Minibinder mutations against an archaeal aspartyl protease

A phenylalanine on a strand of the target, an aspartyl protease from Archaea, marked a site lined with isoleucines and edged with charged side chains. All structures and changes in binding described here came from a computational model that assessed predicted interfaces, and none was measured.

Target sequence: MSRGIKLMGLTYVKIVVENPIKLLKEEVELLVDTGATLPWIPKKILEKIDLEPIGRKKFKTISGESIERDISFARVRYREAEAIVEVVMGEEGDSAVLGIVALESMGYRVNPVTGELEYIGLLAL

Starting binder: QEEEIEEIYEEYAKLMMRAALYNDEFREILYRFLEAYEQGDEEEMKRVIYEFFQLEEEEKENQ

The two are predicted to dock like this:
């Protein structure tokens, strides 16, 4: 059994999520999941910061089923980075994940060997 | 007074959020507004509101 396999396991990070209008904030632990586009943050956490839904979007589950969730915008902060991102207001039972849009907007990537976040800055096009 | 002004800008923020949710052309203007809002930069907020409605008019012409 390789000892390095544990280091390539699941990566969780603590993010500060902030209501960009009310400026209330809360810390939340999210699984880093580059397979997700948007961050999914538990609605119970977002309600603590008085974050209101702005719209709804449909998503397909792995089984192909269509589900619908509330969407809003939040400010997310990690270390010295921050970004305004579209967030999915997750229902009970949903995974709480930090998706690729939030990672890239804050200037991070996932190191494919260690699974840890590495700051690389914002890419110019 | 300050609370009333904040509520007005909150409504503009929500309007820009709804626009940005359905049209990526509004995302940068939303981000600029929310940054100004956090900093309390009322002059910048007013400029962004003006530019938002100009962009909204341009989008209508392109439909």
């Amino acid at each position: 059994m390789s000892r390095g396999i544990k280091l390539m396991g699941l990566t969780y990070v603590k993010i500060v999520v902030e209501n960009p209008i009310k400026l209330l904030k809360e810390e939340v632990e999210l699984l880093v999941d580059t397979g997700a586009t948007l961050p999914w943050i538990p609605k119970k956490i977002l309600e603590k910061i008085d974050l209101e839904p702005i719209g709804r979007k449909k998503f397909k589950t792995i089984s192909g089923e269509s589900i619908e969730r509330d969407i809003s915008f939040a400010r997310v902060r990690y270390r010295e980075a921050e970004a305004i991102v579209e967030v999915v207001m997750g229902e009970e039972g949903d995974s709480a994940v930090l998706g690729i849009v939030a990672l890239e907007s804050m200037g991070y990537r996932v190191n494919p060997v260690t699974g840890e976040l590495e700051y690389i800055g914002l890419l110019a096009l | 007074q300050e609370e009333e002004i904040e509520e007005i800008y909150e409504e503009y923020a929500k309007l820009m959020m709804r626009a940005a949710l359905y049209n990526d052309e509004f995302r940068e203007i939303l981000y600029r507004f929310l940054e100004a809002y956090e900093q309390g930069d009322e002059e910048e907020m007013k400029r962004v509101i003006y530019e938002f409605f100009q962009l909204e008019e341009e989008e209508k012409e392109n439909q």

The binder's first two helices covered target strand residues F73, I54 and I84, along with P20 and I21 in a loop. Nearby lay the target's acidic E18, E52, E82 and E86 and its basic K22, K57, R75 and R77. Each variant was made from and compared with the current lead, initially the starting binder. Mutations always refer to the binder.

1. K14→R/L30→V changed a helix 1 lysine that touched target I21 and paired with E52, and a helix 2 leucine resting on target F73. Predicted affinity decreased sharply. R14 kept the salt bridge but sat near target K22, which lost its pairing with binder E10, and V30 no longer reached F73. Charge repulsion and lost packing may both have contributed.

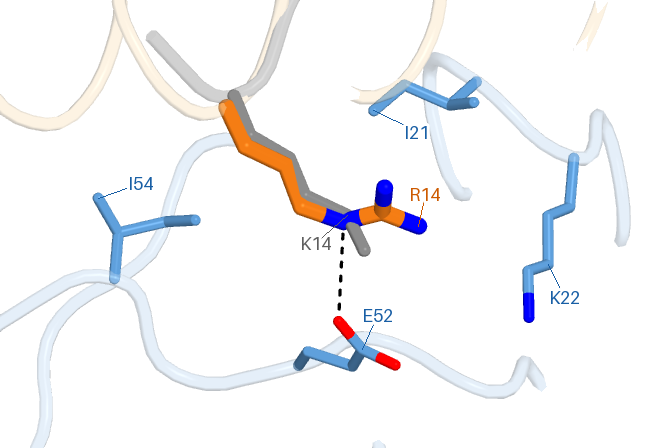
K14→R, with the old side chain in gray, the new one in orange, and target I21, K22, E52 and I54 in blue. The close-ups each come from a single predicted structure, whose polar contacts are dashed; the text goes by what most predictions agree on, which may be fewer bonds.

2. In L34→A/E38→K/Y50→A, the helix 2 leucine had contacted target P20 and I84, the glutamate had paired with target R75 and R77, and the helix 3 tyrosine had no steady partner. Computed binding went down. A34 only grazed the surface, while K38 exchanged the arginine pairings for one with target E82. Lost hydrophobic bulk at 34 was a plausible cause, though it was not isolated.

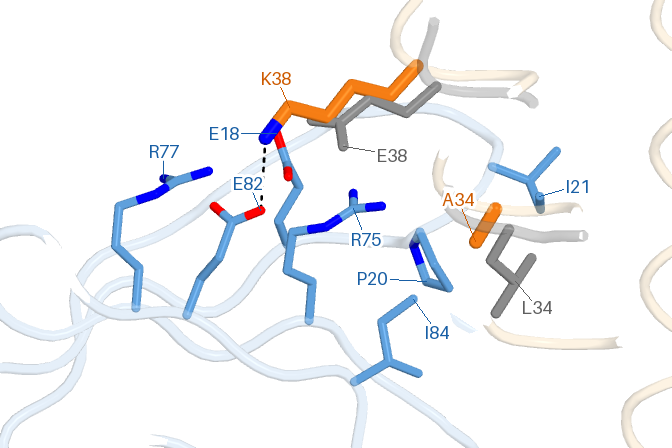
E38→K/L34→A with target P20, R75, R77, E82 and I84.

3. Y37→F/Q54→K altered a helix 2 tyrosine that lay against target I21 and hydrogen-bonded to its backbone, plus a helix 3 glutamine without lasting target contact. Predicted affinity was essentially unchanged, and the mutations were not kept. F37 still covered I21, suggesting that the hydroxyl was dispensable.

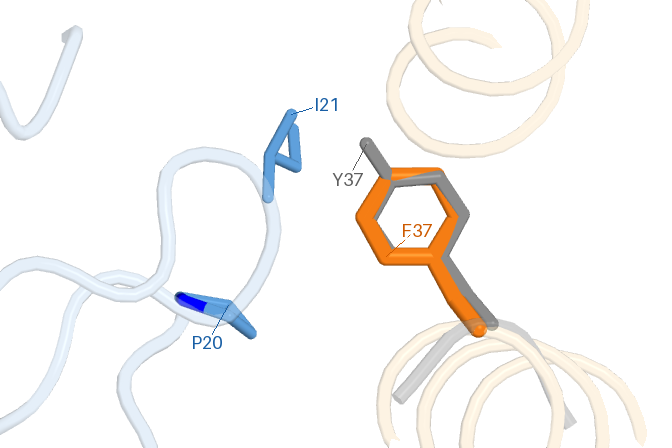
Y37→F beside target P20 and I21.

4. E6→L/M17→R/L21→Q lay along helix 1. E6 had no steady partner, M17 touched target I21, I54 and F73, and L21 nestled among target I54, G55, K57, I71, F73 and E86. The result was a large predicted loss. The binder could not be placed reliably, probably because polar side chains now faced a hydrophobic patch.

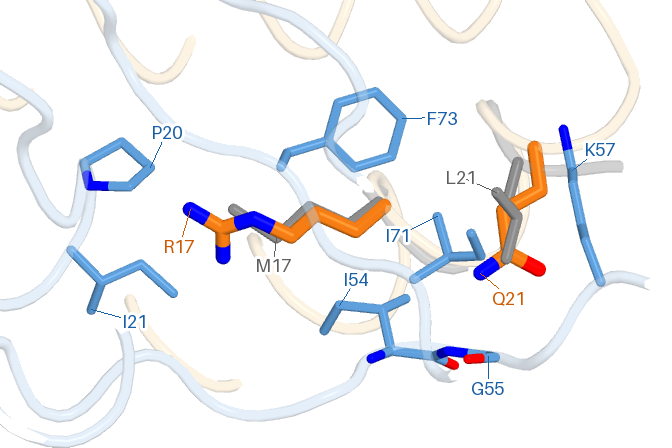
L21→Q/M17→R laid onto the earlier pose, with target I21, I54, I71 and F73.

5. E35→N/E38→K replaced two helix 2 glutamates. Both paired with target R75 and sat near E82, and binder E38 also paired with target R77 and approached E18. The combination was predicted to boost binding and became the current lead. N35 hydrogen-bonded to target R75, while K38 formed a salt bridge with target E18 and lay against L23 and R75. Relief of repulsion between acids may have outweighed placing a lysine near arginines. Since E38→K also appeared in variant 2, it did not guarantee a gain.

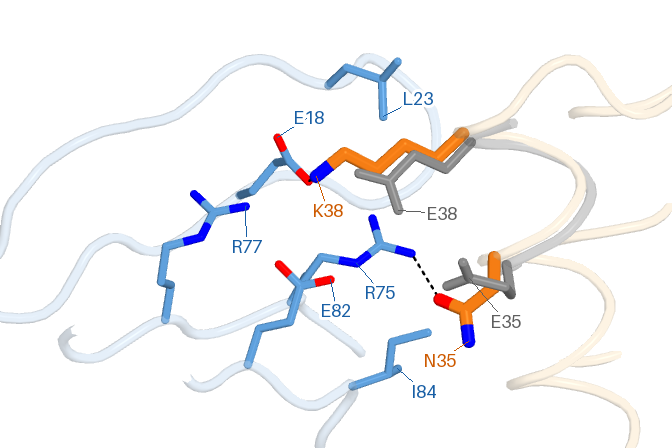
E38→K/E35→N among target E18, L23, R75, R77 and E82.

6. E10→L/N35→H changed a helix 1 glutamate touching target I21 and the asparagine bonded to target R75. Computed binding went down steeply. L10 still met I21, but H35 merely brushed R75. Binder K14 also left I21, while binder A20 gained contact with target F73. The missing hydrogen bond may explain part of the loss.

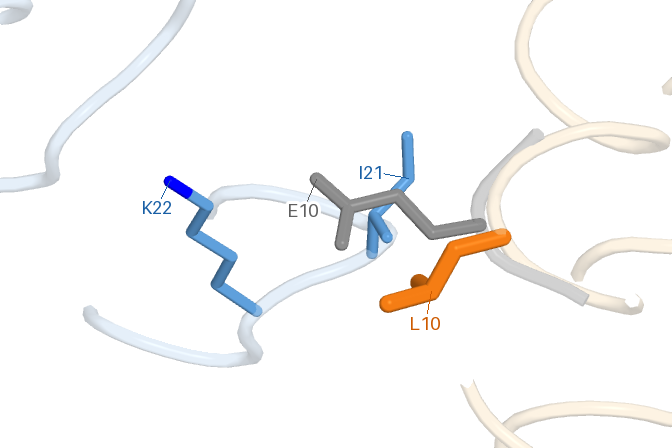
E10→L beside target I21 and K22.

7. K14→H/L30→D replaced the lysine spanning target I21 and E52 and the leucine on target F73. This variant was predicted to bind far worse. No dependable binding arrangement emerged. Burying aspartate against an aromatic ring was probably costly, and a mostly neutral histidine would be a weaker partner for E52.

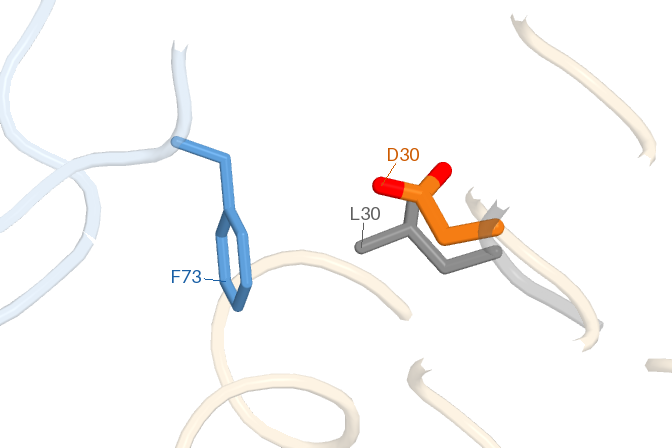
L30→D laid onto the earlier pose, beside target F73.

8. E10→D/M17→R shortened the acid next to target I21 and replaced the methionine lying across target I21, I54 and F73. Predicted affinity decreased greatly, and the binder's position became uncertain. As in variant 4, arginine at 17 probably put a charge where nonpolar packing was preferred, although neither variant tested it alone.

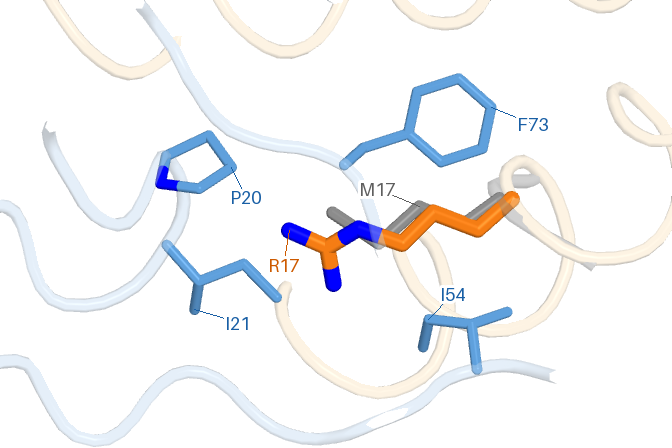
M17→R laid onto the earlier pose, with target P20, I21, I54 and F73.

9. R18→Q/L21→D changed two helix 1 residues touching target I54, with the leucine also reaching target K57, I71, F73 and E86. A large predicted loss followed, with no trustworthy model of the contacts. Aspartate at 21 would have been poorly hydrated there and close to the like charge of E86.

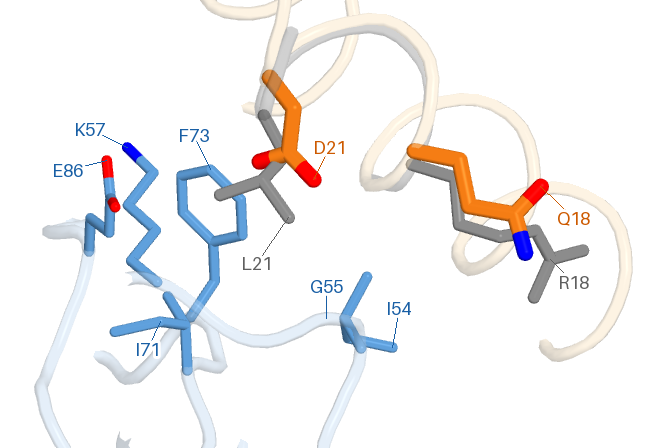
L21→D/R18→Q laid onto the earlier pose, with target I54, I71, F73 and E86.

10. M17→Q/L21→M exchanged two residues that shared target I54 and F73. The pair was predicted to diminish binding severely, and the model found no convincing placement. Because neither mutation added charge, the patch may also have been sensitive to polarity at 17 or to shape at 21.

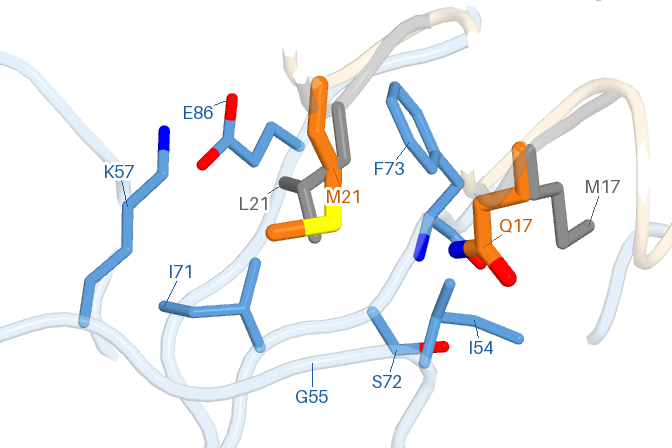
L21→M/M17→Q laid onto the earlier pose, with target I54, I71 and F73.

11. L21→A/Y22→K/L34→Y involved the leucine by target I54 and F73, a helix 1 tyrosine skimming target G55 and R56, and the leucine on target P20 and I84, whose backbone bonded to R75. Computed binding went down markedly, leaving the contacts unresolved. Alanine may have left a gap while tyrosine crowded its neighbours.

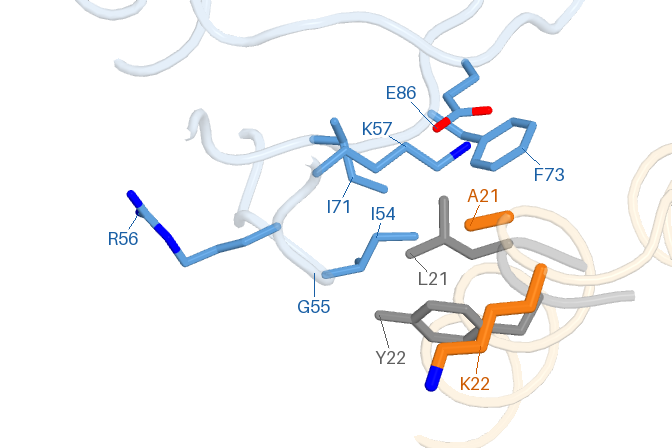
L21→A/Y22→K with target I54, G55, R56 and F73.

12. L34→I/K38→I changed the leucine over target P20 and I84 and the lysine paired with target E18. Predicted affinity decreased. I34 kept both packing partners but lost the backbone bond to target R75, and I38 touched target I21 with no salt bridge. Binder K14 and M17 shifted off I21, and binder Y37 lost its hydrogen bond there. New contacts elsewhere apparently did not repay the lost polar interactions.

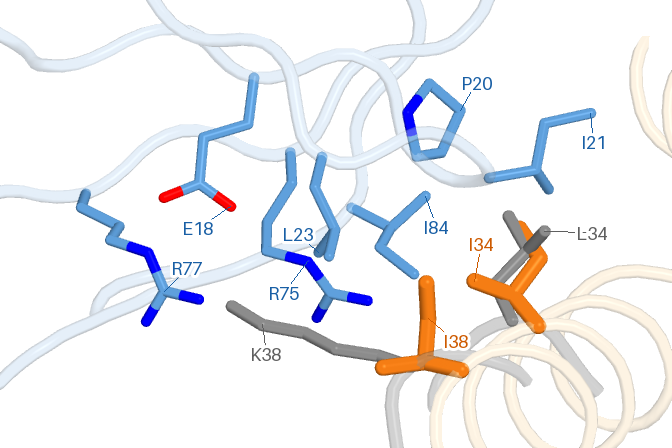
K38→I/L34→I with target E18, P20, I21, R75 and I84.

13. In E10→R/Y31→V/Y37→F, E10 and Y37 had flanked target I21, with the tyrosine bonded to its backbone, and Y31 on helix 2 had rested on target I84. The variant was predicted to bind better and became the current lead. R10 both touched I21 and hydrogen-bonded to its backbone. V31 and F37 kept the tyrosines' packing partners, though binder A13 and M17 eased away from I21. Arginine plausibly replaced the bond given up at 37, but its share of the gain was not isolated.

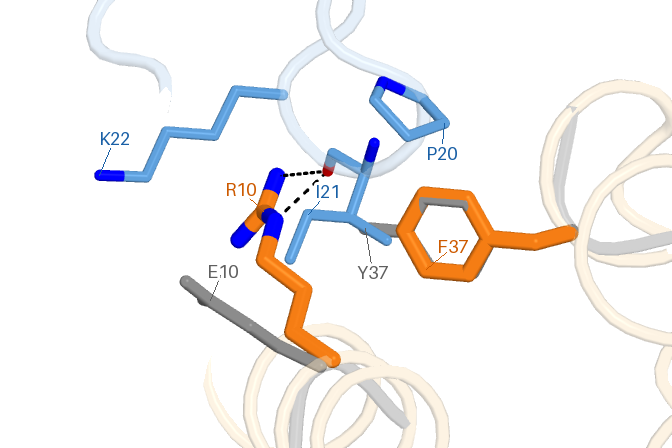
E10→R/Y37→F around target P20, I21 and K22.

14. R10→V/R27→K/L30→E altered the arginine bonded to target I21 and two helix 2 residues on target F73, of which R27 also paired with target E86. The predicted loss was large, and the binder had no well-defined position. As in variant 7, an acid facing F73 was a likely liability, and valine could not supply arginine's hydrogen bond.

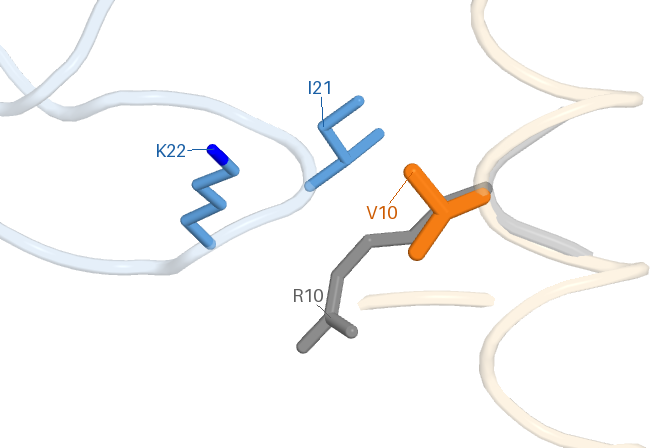
R10→V laid onto the earlier pose, beside target I21 and K22.

15. A13→L/K38→Q enlarged a helix 1 alanine that scarcely reached target I21 and replaced the lysine contacting target E18 and L23. Computed binding went down sharply. L13 pressed against I21, but binder R10 lost its hydrogen bond there and binder K14 lost both I21 and E52. Q38 bonded to target R75 instead of pairing with E18. The larger residue at 13 may have displaced its neighbours, compounding the lost salt bridge.

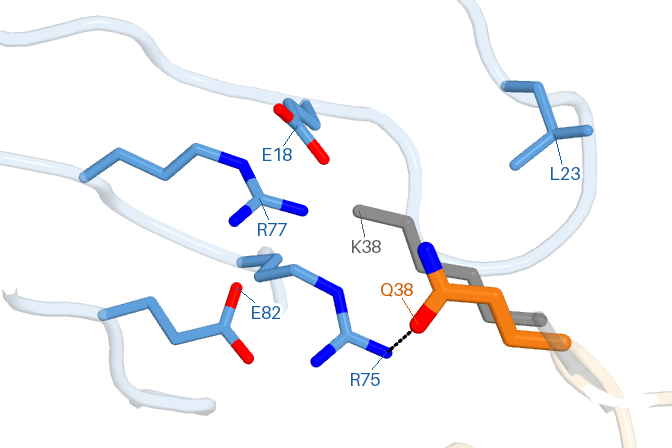
K38→Q among target E18, L23, R75 and R77.

16. K14→G/R27→H replaced the partners of target E52 and E86, which also touched target I21 and F73, respectively. The mutations were predicted to diminish binding greatly. G14 made no lasting contact, H27 only skimmed target F73 and I84, and binder R18 left target I54. Losing both salt bridges probably mattered, and glycine may have loosened the helix.

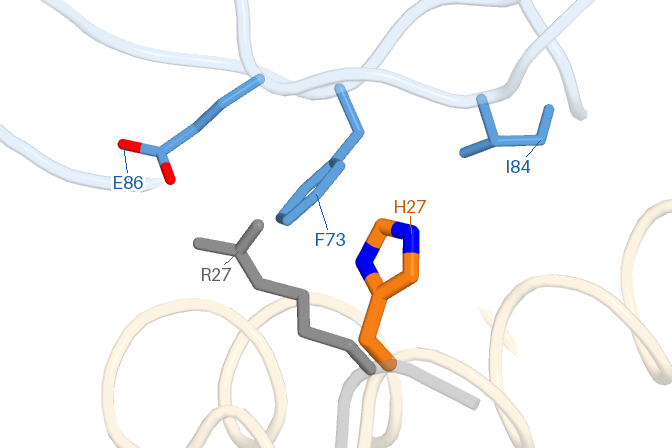
R27→H with target F73, I84 and E86.

17. Y22→K/L34→H changed a tyrosine that now hydrogen-bonded to the backbone of target R56, and the leucine on target P20 and I84. Predicted affinity decreased steeply, and no reliable complex was obtained. Histidine probably suited the nonpolar spot poorly, while lysine may have been repelled by target R56 and K57.

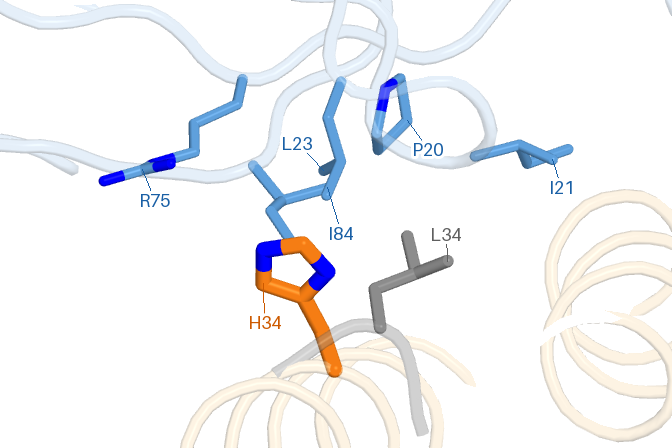
L34→H with target P20, I21, R75 and I84.

The best design was variant 13, which carried E10→R/Y31→V/E35→N/Y37→F/E38→K and was predicted to bind far better than the starting binder.

Final binder: QEEEIEEIYREYAKLMMRAALYNDEFREILVRFLNAFKQGDEEEMKRVIYEFFQLEEEEKENQ

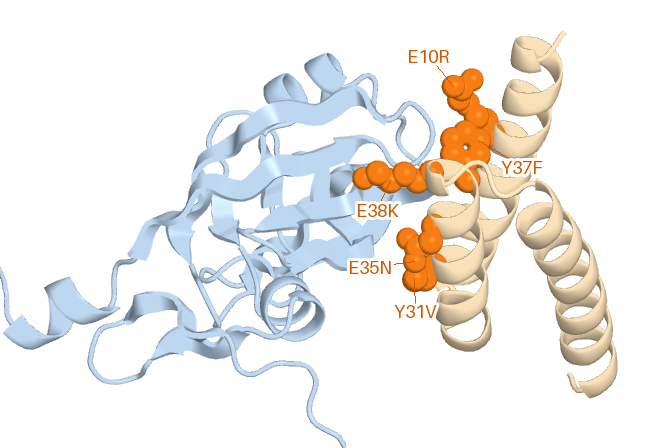
The final complex, with the target in pale blue, the binder in pale orange and side chains that differ from the start as orange spheres.

Against this target, the predictions favored a hydrophobic centre: binder M17 and L21 over target I54 and F73, binder L30 on F73, and binder L34 on target P20 and I84. Every variant that altered one of these gave a predicted loss, even with similar side chains, though always alongside other mutations. Valine at binder position 31 and phenylalanine at 37 were accepted in place of tyrosines.

Around that centre, the predictions favored matched polar partners: binder R10 for the backbone of target I21, binder Y22 for that of target R56, a neutral N35 for target R75, and basic K14, R27 and K38 for target E52, E86 and E18, respectively. They argued against charged or polar residues in the centre, reshaping its leucines, giving up those salt bridges and, more tentatively, adding bulk at binder position 13.